The target was the ATP-cone domain of the transcriptional repressor NrdR from Gloeobacter violaceus: TVVIKRNGRREAFDRSKVLRGVMIACEKTDVPAELIEQLVDDLQAELQQRSSREVTSAEIGEMVLALLKPLNEVAYVRFASVYRKFKGVAD

The starting binder was a nanobody of 124 residues: EVQLVESGGGLVQPGGSLRLSCAASGFEFKFYDMGWFRQAPGQEREFVALIRVLGGTADYSDSAKGRFTISRDNAKNTVYLQMNSLKPEDTGVYFCAAGSVRRTGYSPSEFAYWGQGTQVTVSS

Modelled complex:
Amino acid sequence: TVVIKRNGRREAFDRSKVLRGVMIACEKTDVPAELIEQLVDDLQAELQQRSSREVTSAEIGEMVLALLKPLNEVAYVRFASVYRKFKGVAD
Amino acid sequence: EVQLVESGGGLVQPGGSLRLSCAASGFEFKFYDMGWFRQAPGQEREFVALIRVLGGTADYSDSAKGRFTISRDNAKNTVYLQMNSLKPEDTGVYFCAAGSVRRTGYSPSEFAYWGQGTQVTVSS
């Protein structure tokens, strides 16, 4: 799966990068580490089911936010903050 | 001291409905996929329905699709099974179960916690 950055650059999907971002958002929350792993696995599986092998970095961010929201609101807010920052940097 | 306590079973005529409830305690309910299994006498436990933590989606056995609806209320630590259009073959003991953290399938061995069951009997 290829990730299209906002500037048009293309890079391979990096599970470890997404996992690290979610783990940071969930620091000092009650979210189990195993559920964080499952979240990233589910994200990757959904991307692999798509007919298009391309996804934007913004879309990945929104997918993570949707999965985090029911789990822990603090983690959701933290990730949204980091997501906005990454989105701005990627510009 | 994990507890899963089923209720709502009983005797009903074919075509009838029942709503099962499962009250959970002793673990962080909101972080577990929750499911229902059933067991007729002399048979193995059979998967009926699952409601997931991530995405809130539900999975159903072929026999349950279109007739049963699983739902959960994380504020009440409760999972429900609405059973409509009941048939004699739905008769059995219905068990509530909590999935293991790394569950990938619907086998009973992939579920960590179990209730004692509630009897559902569909008979004229």
């Amino acid at each position: 799966t290829v990730v299209i950055k906002r500037n048009g650059r293309r890079e391979a999907f990096d599970r470890s990068k997404v996992l690290r971002g979610v783990m940071i958002a969930c620091e000092k929350t009650d979210v189990p580490a195993e559920l964080i792993e499952q979240l990233v696995d589910d994200l990757q599986a959904e991307l692999q089911q798509r007919s298009s092998r391309e996804v934007t970095s913004a879309e990945i961010g929104e997918m993570v936010l949707a999965l985090l929201k029911p789990l822990n609101e603090v983690a959701y807010v933290r990730f949204a903050s980091v997501y906005r920052k990454f989105k701005g940097v990627a510009d | 001291e994990v507890q899963l306590v089923e209720s709502g079973g009983g005797l009903v005529q074919p075509g009838g409905s029942l709503r099962l409830s499962c009250a959970a305690s002793g673990f962080e309910f909101k972080f577990y996929d929750m499911g229902w299994f059933r067991q007729a006498p002399g048979q193995e436990r059979e998967f009926v329905a699952l409601i997931r933590v991530l995405g809130g989606t539900a999975d159903y056995s072929d026999s349950a699709k279109g007739r049963f609806t699983i739902s959960r209320d994380n504020a009440k630590n409760t999972v429900y099974l609405q059973m409509n259009s009941l048939k004699p073959e739905d008769t059995g003991v219905y068990f509530c179960a909590a999935g293991s953290v790394r569950r990938t399938g619907y086998s009973p061995s992939e579920f960590a916690y179990w209730g004692q069951g509630t009897q559902v009997t569909v008979s004229s």

The site combined a nonpolar patch, including the target's Val31, Pro32, Leu35, Leu39 and Leu71, with several acidic side chains. The binder covered the patch with Phe31 of CDR1 and Val53 and Leu54 of CDR2. Its Lys30 formed a salt bridge with target Asp30, and Arg102 of CDR3 formed another with target Asp41.

All structures and effects on binding described here were computed rather than measured. Numbering is sequential along each chain and follows no antibody scheme. Each design made its swaps in the best binder so far, called the reference.

## Design 1: L54F, V101A

In this binder, L54F with V101A sharply reduced predicted binding. Leu54 had rested against the target's helical Leu35, Gln38 and Leu39, while Val101 in CDR3 had no stable partner. The variant could not be placed with confidence. A rigid ring may have fitted the helix less well than leucine, although the smaller residue at 101 could also have mattered.

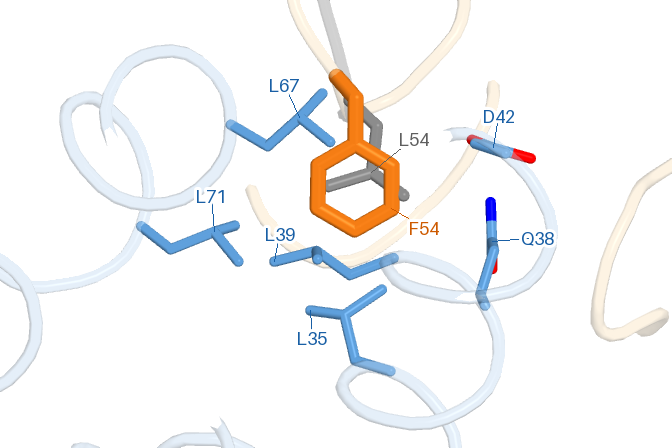
L54F beside target Leu35, Gln38 and Leu39, with the old side chain gray, the new one orange and target residues blue. In every panel, a dashed line is a polar contact in that particular model; only those that persist from model to model count as bonds in the text.

## Design 2: F31I, D33H

Together, F31I and D33H pushed modelled binding downward. Phe31 had spread across target Asp30, Val31, Pro32, Leu35 and Leu71, whereas its CDR1 neighbour Asp33 made no lasting contact. No reliable binding mode emerged, perhaps because branched isoleucine could not cover the same surface as a flat ring.

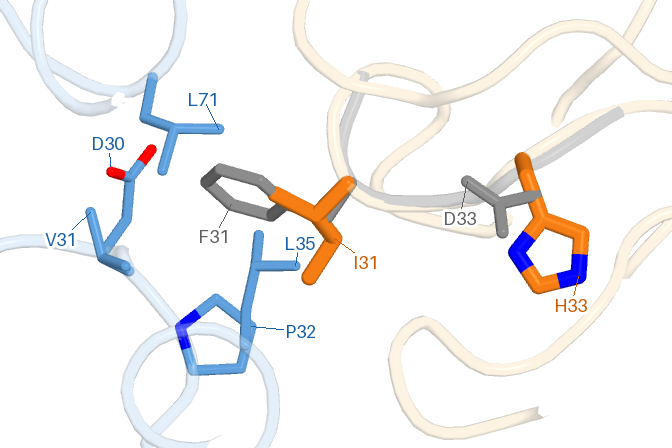
F31I and D33H overlaid on the reference pose, near target Pro32, Leu35 and Leu71.

## Design 3: V53K, R102P

For the V53K and R102P variant, the expected strength of binding shrank greatly. Val53 had touched target Leu35, and Arg102 had paired with target Asp41. One swap brought a charge to a nonpolar contact, and the other removed a charge and constrained the CDR3 backbone. Either could explain why the pose became uncertain.

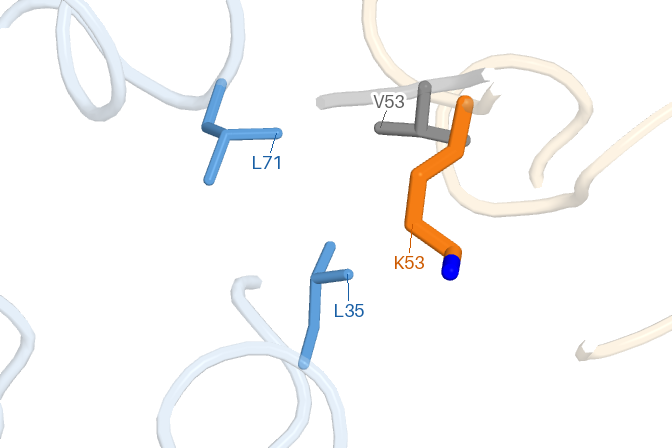
V53K overlaid on the reference pose, beside target Leu35 and Leu71.

## Design 4: E28D, G55R

The E28D and G55R mutant looked like an improvement in the predictions. Gly55 in CDR2 had only grazed target Leu67; arginine lay against it and reached target Glu46 to form a salt bridge. The binder's Arg103 also gained contact with target Gln38. In CDR1, Asp28 remained near the like charge of target Asp30, so Arg55, with its nonpolar stem and charged tip, seemed the likelier contributor. This design became the reference.

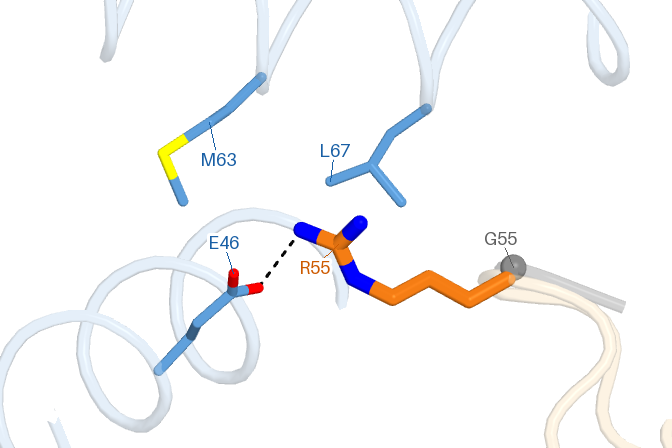
G55R with target Glu46, Met63 and Leu67.

## Design 5: F31I, G99R

With F31I and G99R, computed affinity for the target decreased steeply. The ring that had covered target Pro32 and Leu35 was again removed, and no dependable complex resulted. Gly99 had no steady contact, but a long arginine there may have disturbed the shape of CDR3.

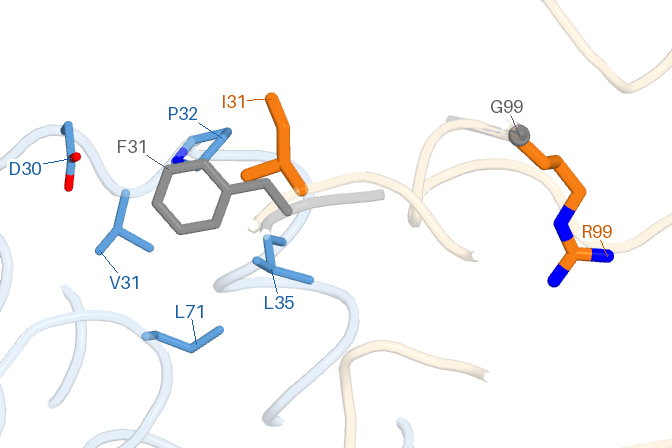
F31I and G99R overlaid on the reference pose, with target Asp30, Pro32 and Leu35.

## Design 6: V53M, R103K

In this binder, V53M with R103K greatly reduced predicted binding. Val53 had sat against target Leu35 and Arg103 against target Gln38; the variant's placement was unresolved. Both swaps preserved chemical class, which suggested that size or shape mattered at one or both positions.

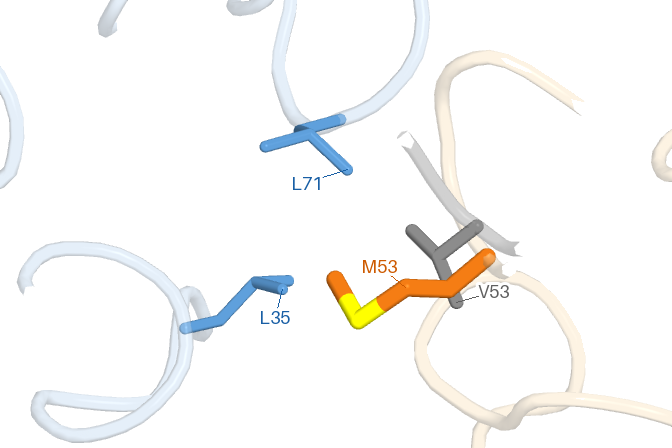
V53M overlaid on the reference pose, near target Leu35 and Leu71.

## Design 7: D28V, F31Y

The pair D28V and F31Y pushed modelled binding upward. Tyr31 kept the packing of phenylalanine and added hydrogen bonds to target Asp30 and Asn72, as suits a ring with a polar tip at the edge of a nonpolar patch. Val28 only brushed target Asp30, but it removed a negative charge from beside that acid. Either change could have helped, and both entered the reference.

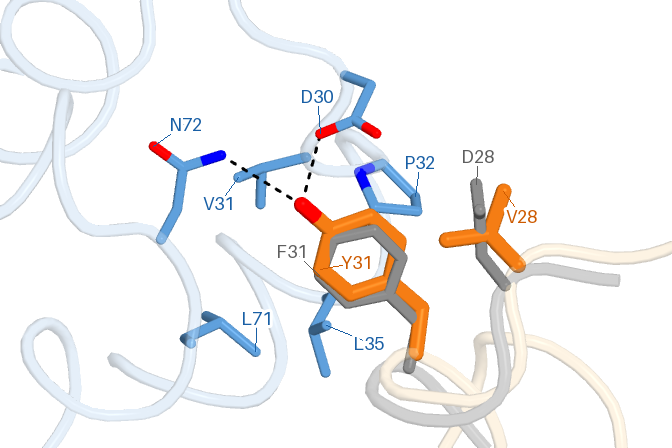
F31Y and D28V with target Asp30, Pro32, Leu35 and Asn72.

## Design 8: Y31W, V101S

For the Y31W and V101S variant, predicted binding strength shrank markedly. In the reference, Tyr31 bonded to target Asp30 and Asn72, and Val101 now leaned on target Pro32 and Glu34. No convincing pose remained. Tryptophan may have been too bulky, or serine too small and polar to replace valine.

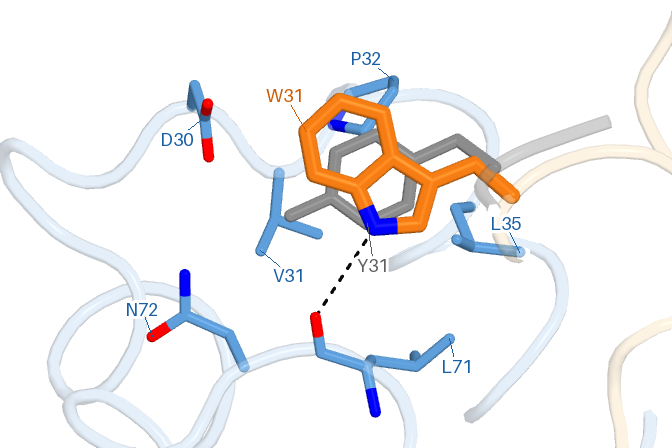
Y31W beside target Asp30, Pro32 and Asn72.

## Design 9: Y31I, R55G

The Y31I and R55G mutant looked like a long step backward in the calculations. It gave up both the hydrogen-bonding ring beside target Asp30 and the arginine paired with target Glu46. Weakening CDR1 and CDR2 together plausibly explained why the binder found no well-defined position.

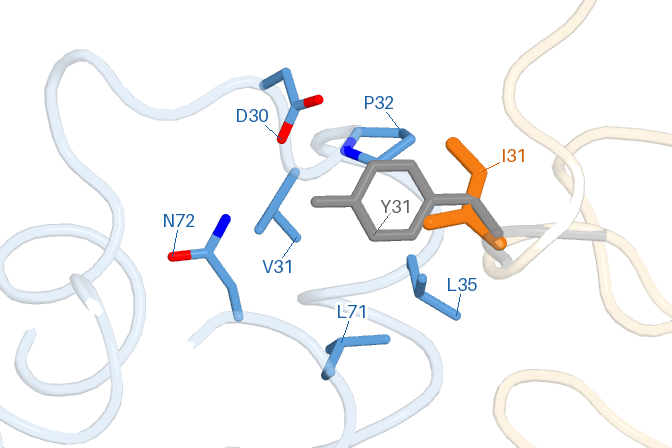
Y31I overlaid on the reference pose, near target Asp30, Leu35 and Asn72.

## Design 10: Y31N, R55K

The Y31N and R55K variant's expected affinity decreased substantially. Lys55 preserved the salt bridge to target Glu46 and the contact with target Leu67. Asn31 bonded to the backbone of target Asp30, but of tyrosine's broad packing surface it retained only target Leu35. Loss of the ring seemed the likelier cause, and a regained salt bridge from binder Lys30 to target Asp30 did not compensate.

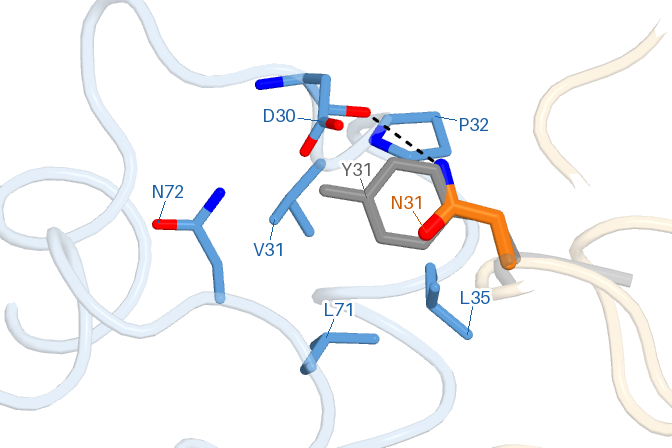
Y31N with target Asp30, Val31, Pro32 and Leu35.

## Design 11: Y31F, R55G

In this binder, the reversions Y31F and R55G strongly reduced computed binding. Phe31 kept the packing but lost the hydrogen bonds to target Asp30 and Asn72. Gly55 lost the bridge to target Glu46 and scarcely reached target Leu67. Although binder Leu54 gained contact with target Leu71, extra packing apparently could not replace these interactions.

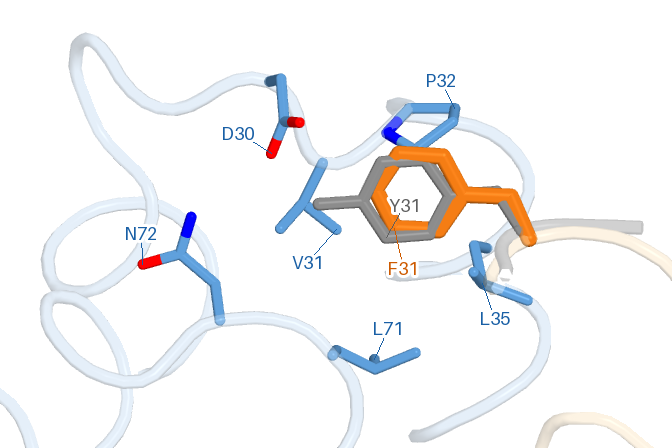
Y31F beside target Asp30, Leu71 and Asn72.

## Design 12: Y31W, L54Y

Together, Y31W and L54Y pushed predicted binding far downward. Tyr31 had fitted against the target loop around Pro32, and Leu54 against target Leu35, Gln38, Leu39 and Asp42. With both enlarged, the complex was poorly defined, possibly through crowding at the nonpolar patch.

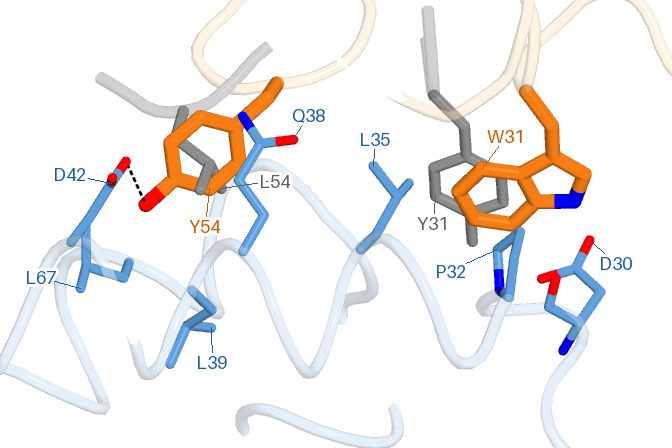
Y31W and L54Y with target Pro32, Leu35, Gln38 and Leu39.

## Design 13: L54H, V101K

For the L54H and V101K variant, modelled binding strength shrank severely. Histidine put a polar ring where leucine had met target Leu35 and Leu39, and lysine replaced the valine lying on target Pro32 and Glu34. Despite that nearby acid, no trustworthy pose appeared, which suggested a need for nonpolar packing at one or both positions.

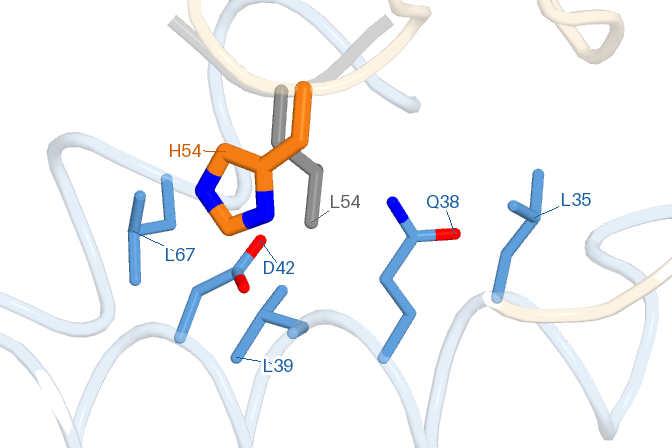
L54H near target Leu35, Gln38, Leu39 and Asp42.

## Design 14: L54M, R55Y

The L54M and R55Y mutant looked like a major setback in the predictions. Met54 lost target Asp42 but extended to target Leu67 and Leu71. Tyr55 still lay on target Leu67, yet could form no salt bridge with target Glu46. The missing charge was a plausible cause, though flexible methionine may have carried its own cost.

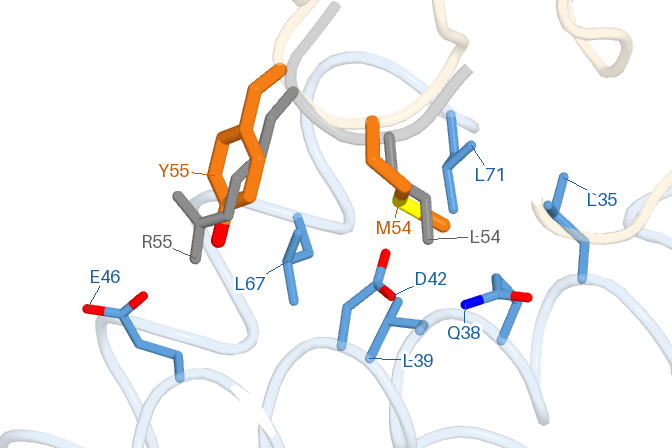
L54M and R55Y with target Leu35, Asp42, Glu46 and Leu67.

## Design 15: Y31F, G56V

With Y31F and G56V, computed affinity decreased. Phe31 again kept its packing without the hydrogen bonds to target Asp30 and Asn72, while position 56 in CDR2 had no steady partner before or after. The decline was milder than when Y31F accompanied R55G, consistent with contributions from both the tyrosine hydroxyl and Arg55, though neither was tested alone.

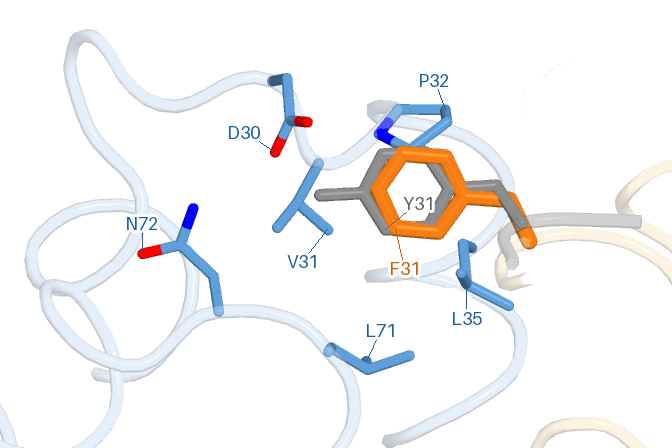
Y31F among target Asp30, Pro32, Leu35 and Asn72.

## Design 16: T57R, Y106F

In this binder, T57R with Y106F boosted predicted binding. Neither position 57 in CDR2 nor 106 in CDR3 held a stable target contact before or after, and binder Arg103 lost a backbone hydrogen bond with target Gln38. The contacts therefore did not explain the gain, although added positive charge may have suited the acidic site. Both swaps joined the reference.

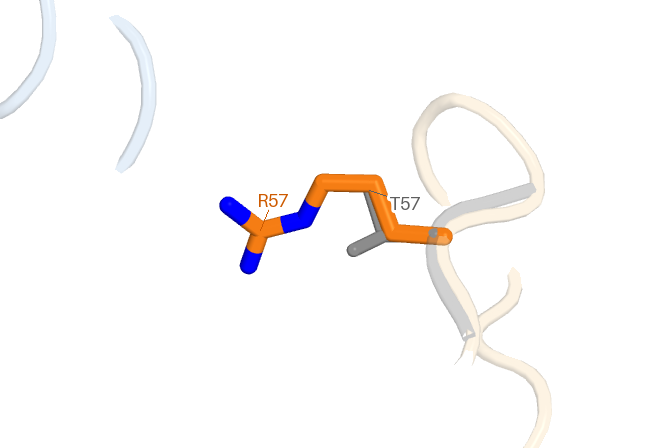
T57R, with no target residue close enough to be drawn.

## Design 17: G56D, S100K

The pair G56D and S100K pushed expected binding downward. Ser100 in CDR3 had hydrogen-bonded to target Glu34; lysine merely rested against it, forming no salt bridge. Binder Arg102 also lost its packing on target Gln38 and its bridge to target Asp41, suggesting a shifted loop. Asp56 found no partner and added negative charge near an acidic surface.

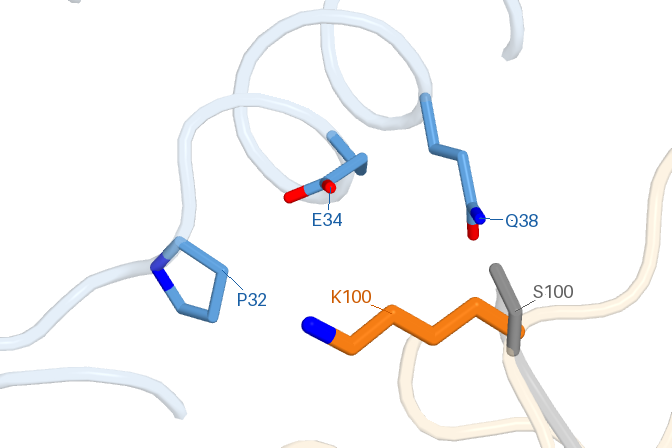
S100K with target Pro32, Glu34 and Gln38.

## Design 18: V28N, L54N

For the V28N and L54N variant, predicted binding strength shrank drastically, and the binder could not be positioned reliably. Val28 had only skimmed target Asp30, whereas Leu54 had been seated on the target helix at Leu35 and Leu39. A polar amide against those leucines seemed the more damaging change.

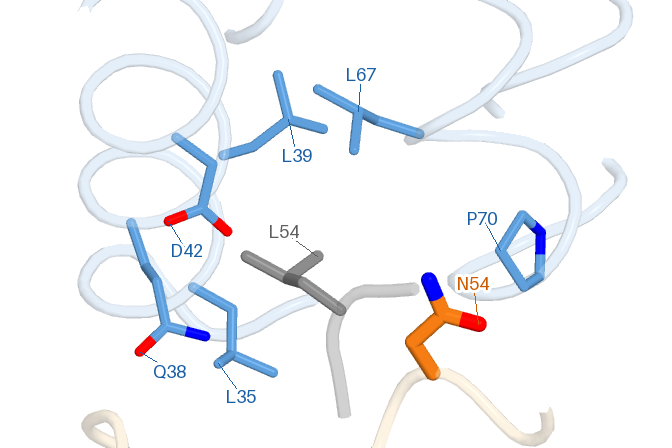
L54N beside target Leu35, Gln38, Leu39 and Asp42.

## Design 19: V28R, K30A

The V28R and K30A mutant looked like a large step backward in the models. Arg28 gained a salt bridge with target Asp30, but Ala30 lost lysine's hydrogen bond to the backbone of target Leu71. In CDR3, Val101 gained contact with target Pro32 and Arg103 with target Gln38 and Asp42, while Arg102 lost its packing on target Gln38 and its bridge to target Asp41. The new interactions apparently did not repay those surrendered.

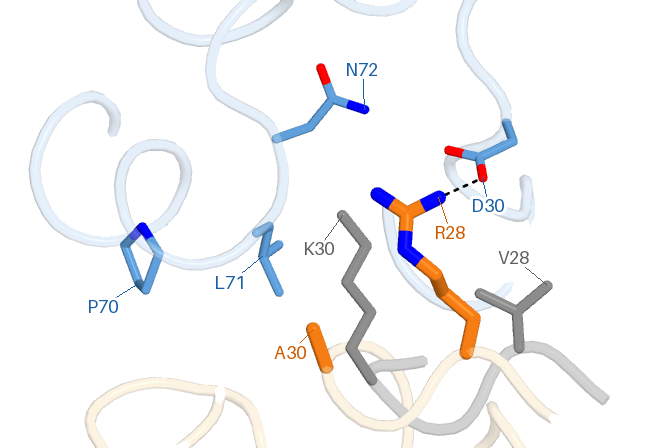
V28R and K30A with target Asp30, Pro70, Leu71 and Asn72.

## What the predictions favored

The best binder overall was design 16: EVQLVESGGGLVQPGGSLRLSCAASGFVFKYYDMGWFRQAPGQEREFVALIRVLRGRADYSDSAKGRFTISRDNAKNTVYLQMNSLKPEDTGVYFCAAGSVRRTGFSPSEFAYWGQGTQVTVSS

It carried E28V, F31Y, G55R, T57R and Y106F relative to the start. Its predicted binding was far better, and its interface was modelled with confidence.

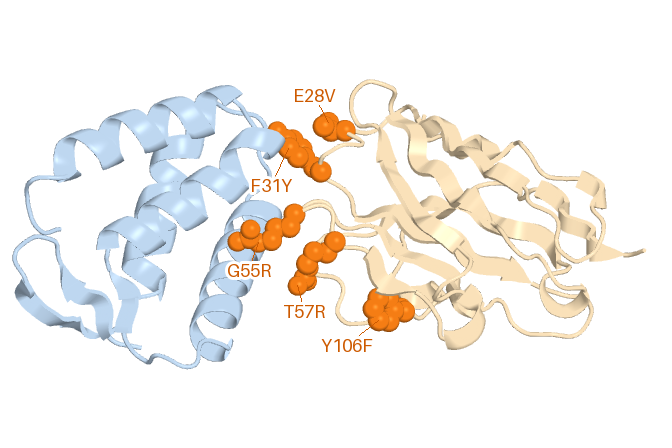
The whole final complex, with the target pale blue, the binder pale orange and side chains that differ from the start as orange spheres.

The predictions favored closely fitted nonpolar side chains around target Leu35, bordered by polar groups that met the surrounding acids. In CDR1, position 31 did best with tyrosine, which covered the patch while bonding to target Asp30 and Asn72. Lys30 held the backbone of target Leu71, and a neutral residue at 28 avoided like charge beside target Asp30.

In CDR2, the preferred arrangement was aliphatic Val53 and Leu54 against the helix, with a long, positive side chain at 55 crossing target Leu67 to reach target Glu46. In CDR3, small Ser100 bonded to target Glu34, Val101 lay on target Glu34, Leu35 and Gln38, and Arg102 engaged target Gln38 and Asp41.

The predictions disfavored designs that removed or enlarged the ring at 31, put bulkier or polar residues at 53 or 54, or dropped the charge at 55. New salt bridges were no assurance of improvement when established contacts were lost alongside them. Because the swaps came in pairs, each positional preference remained an inference, best supported at 31, 54 and 55, where several designs agreed.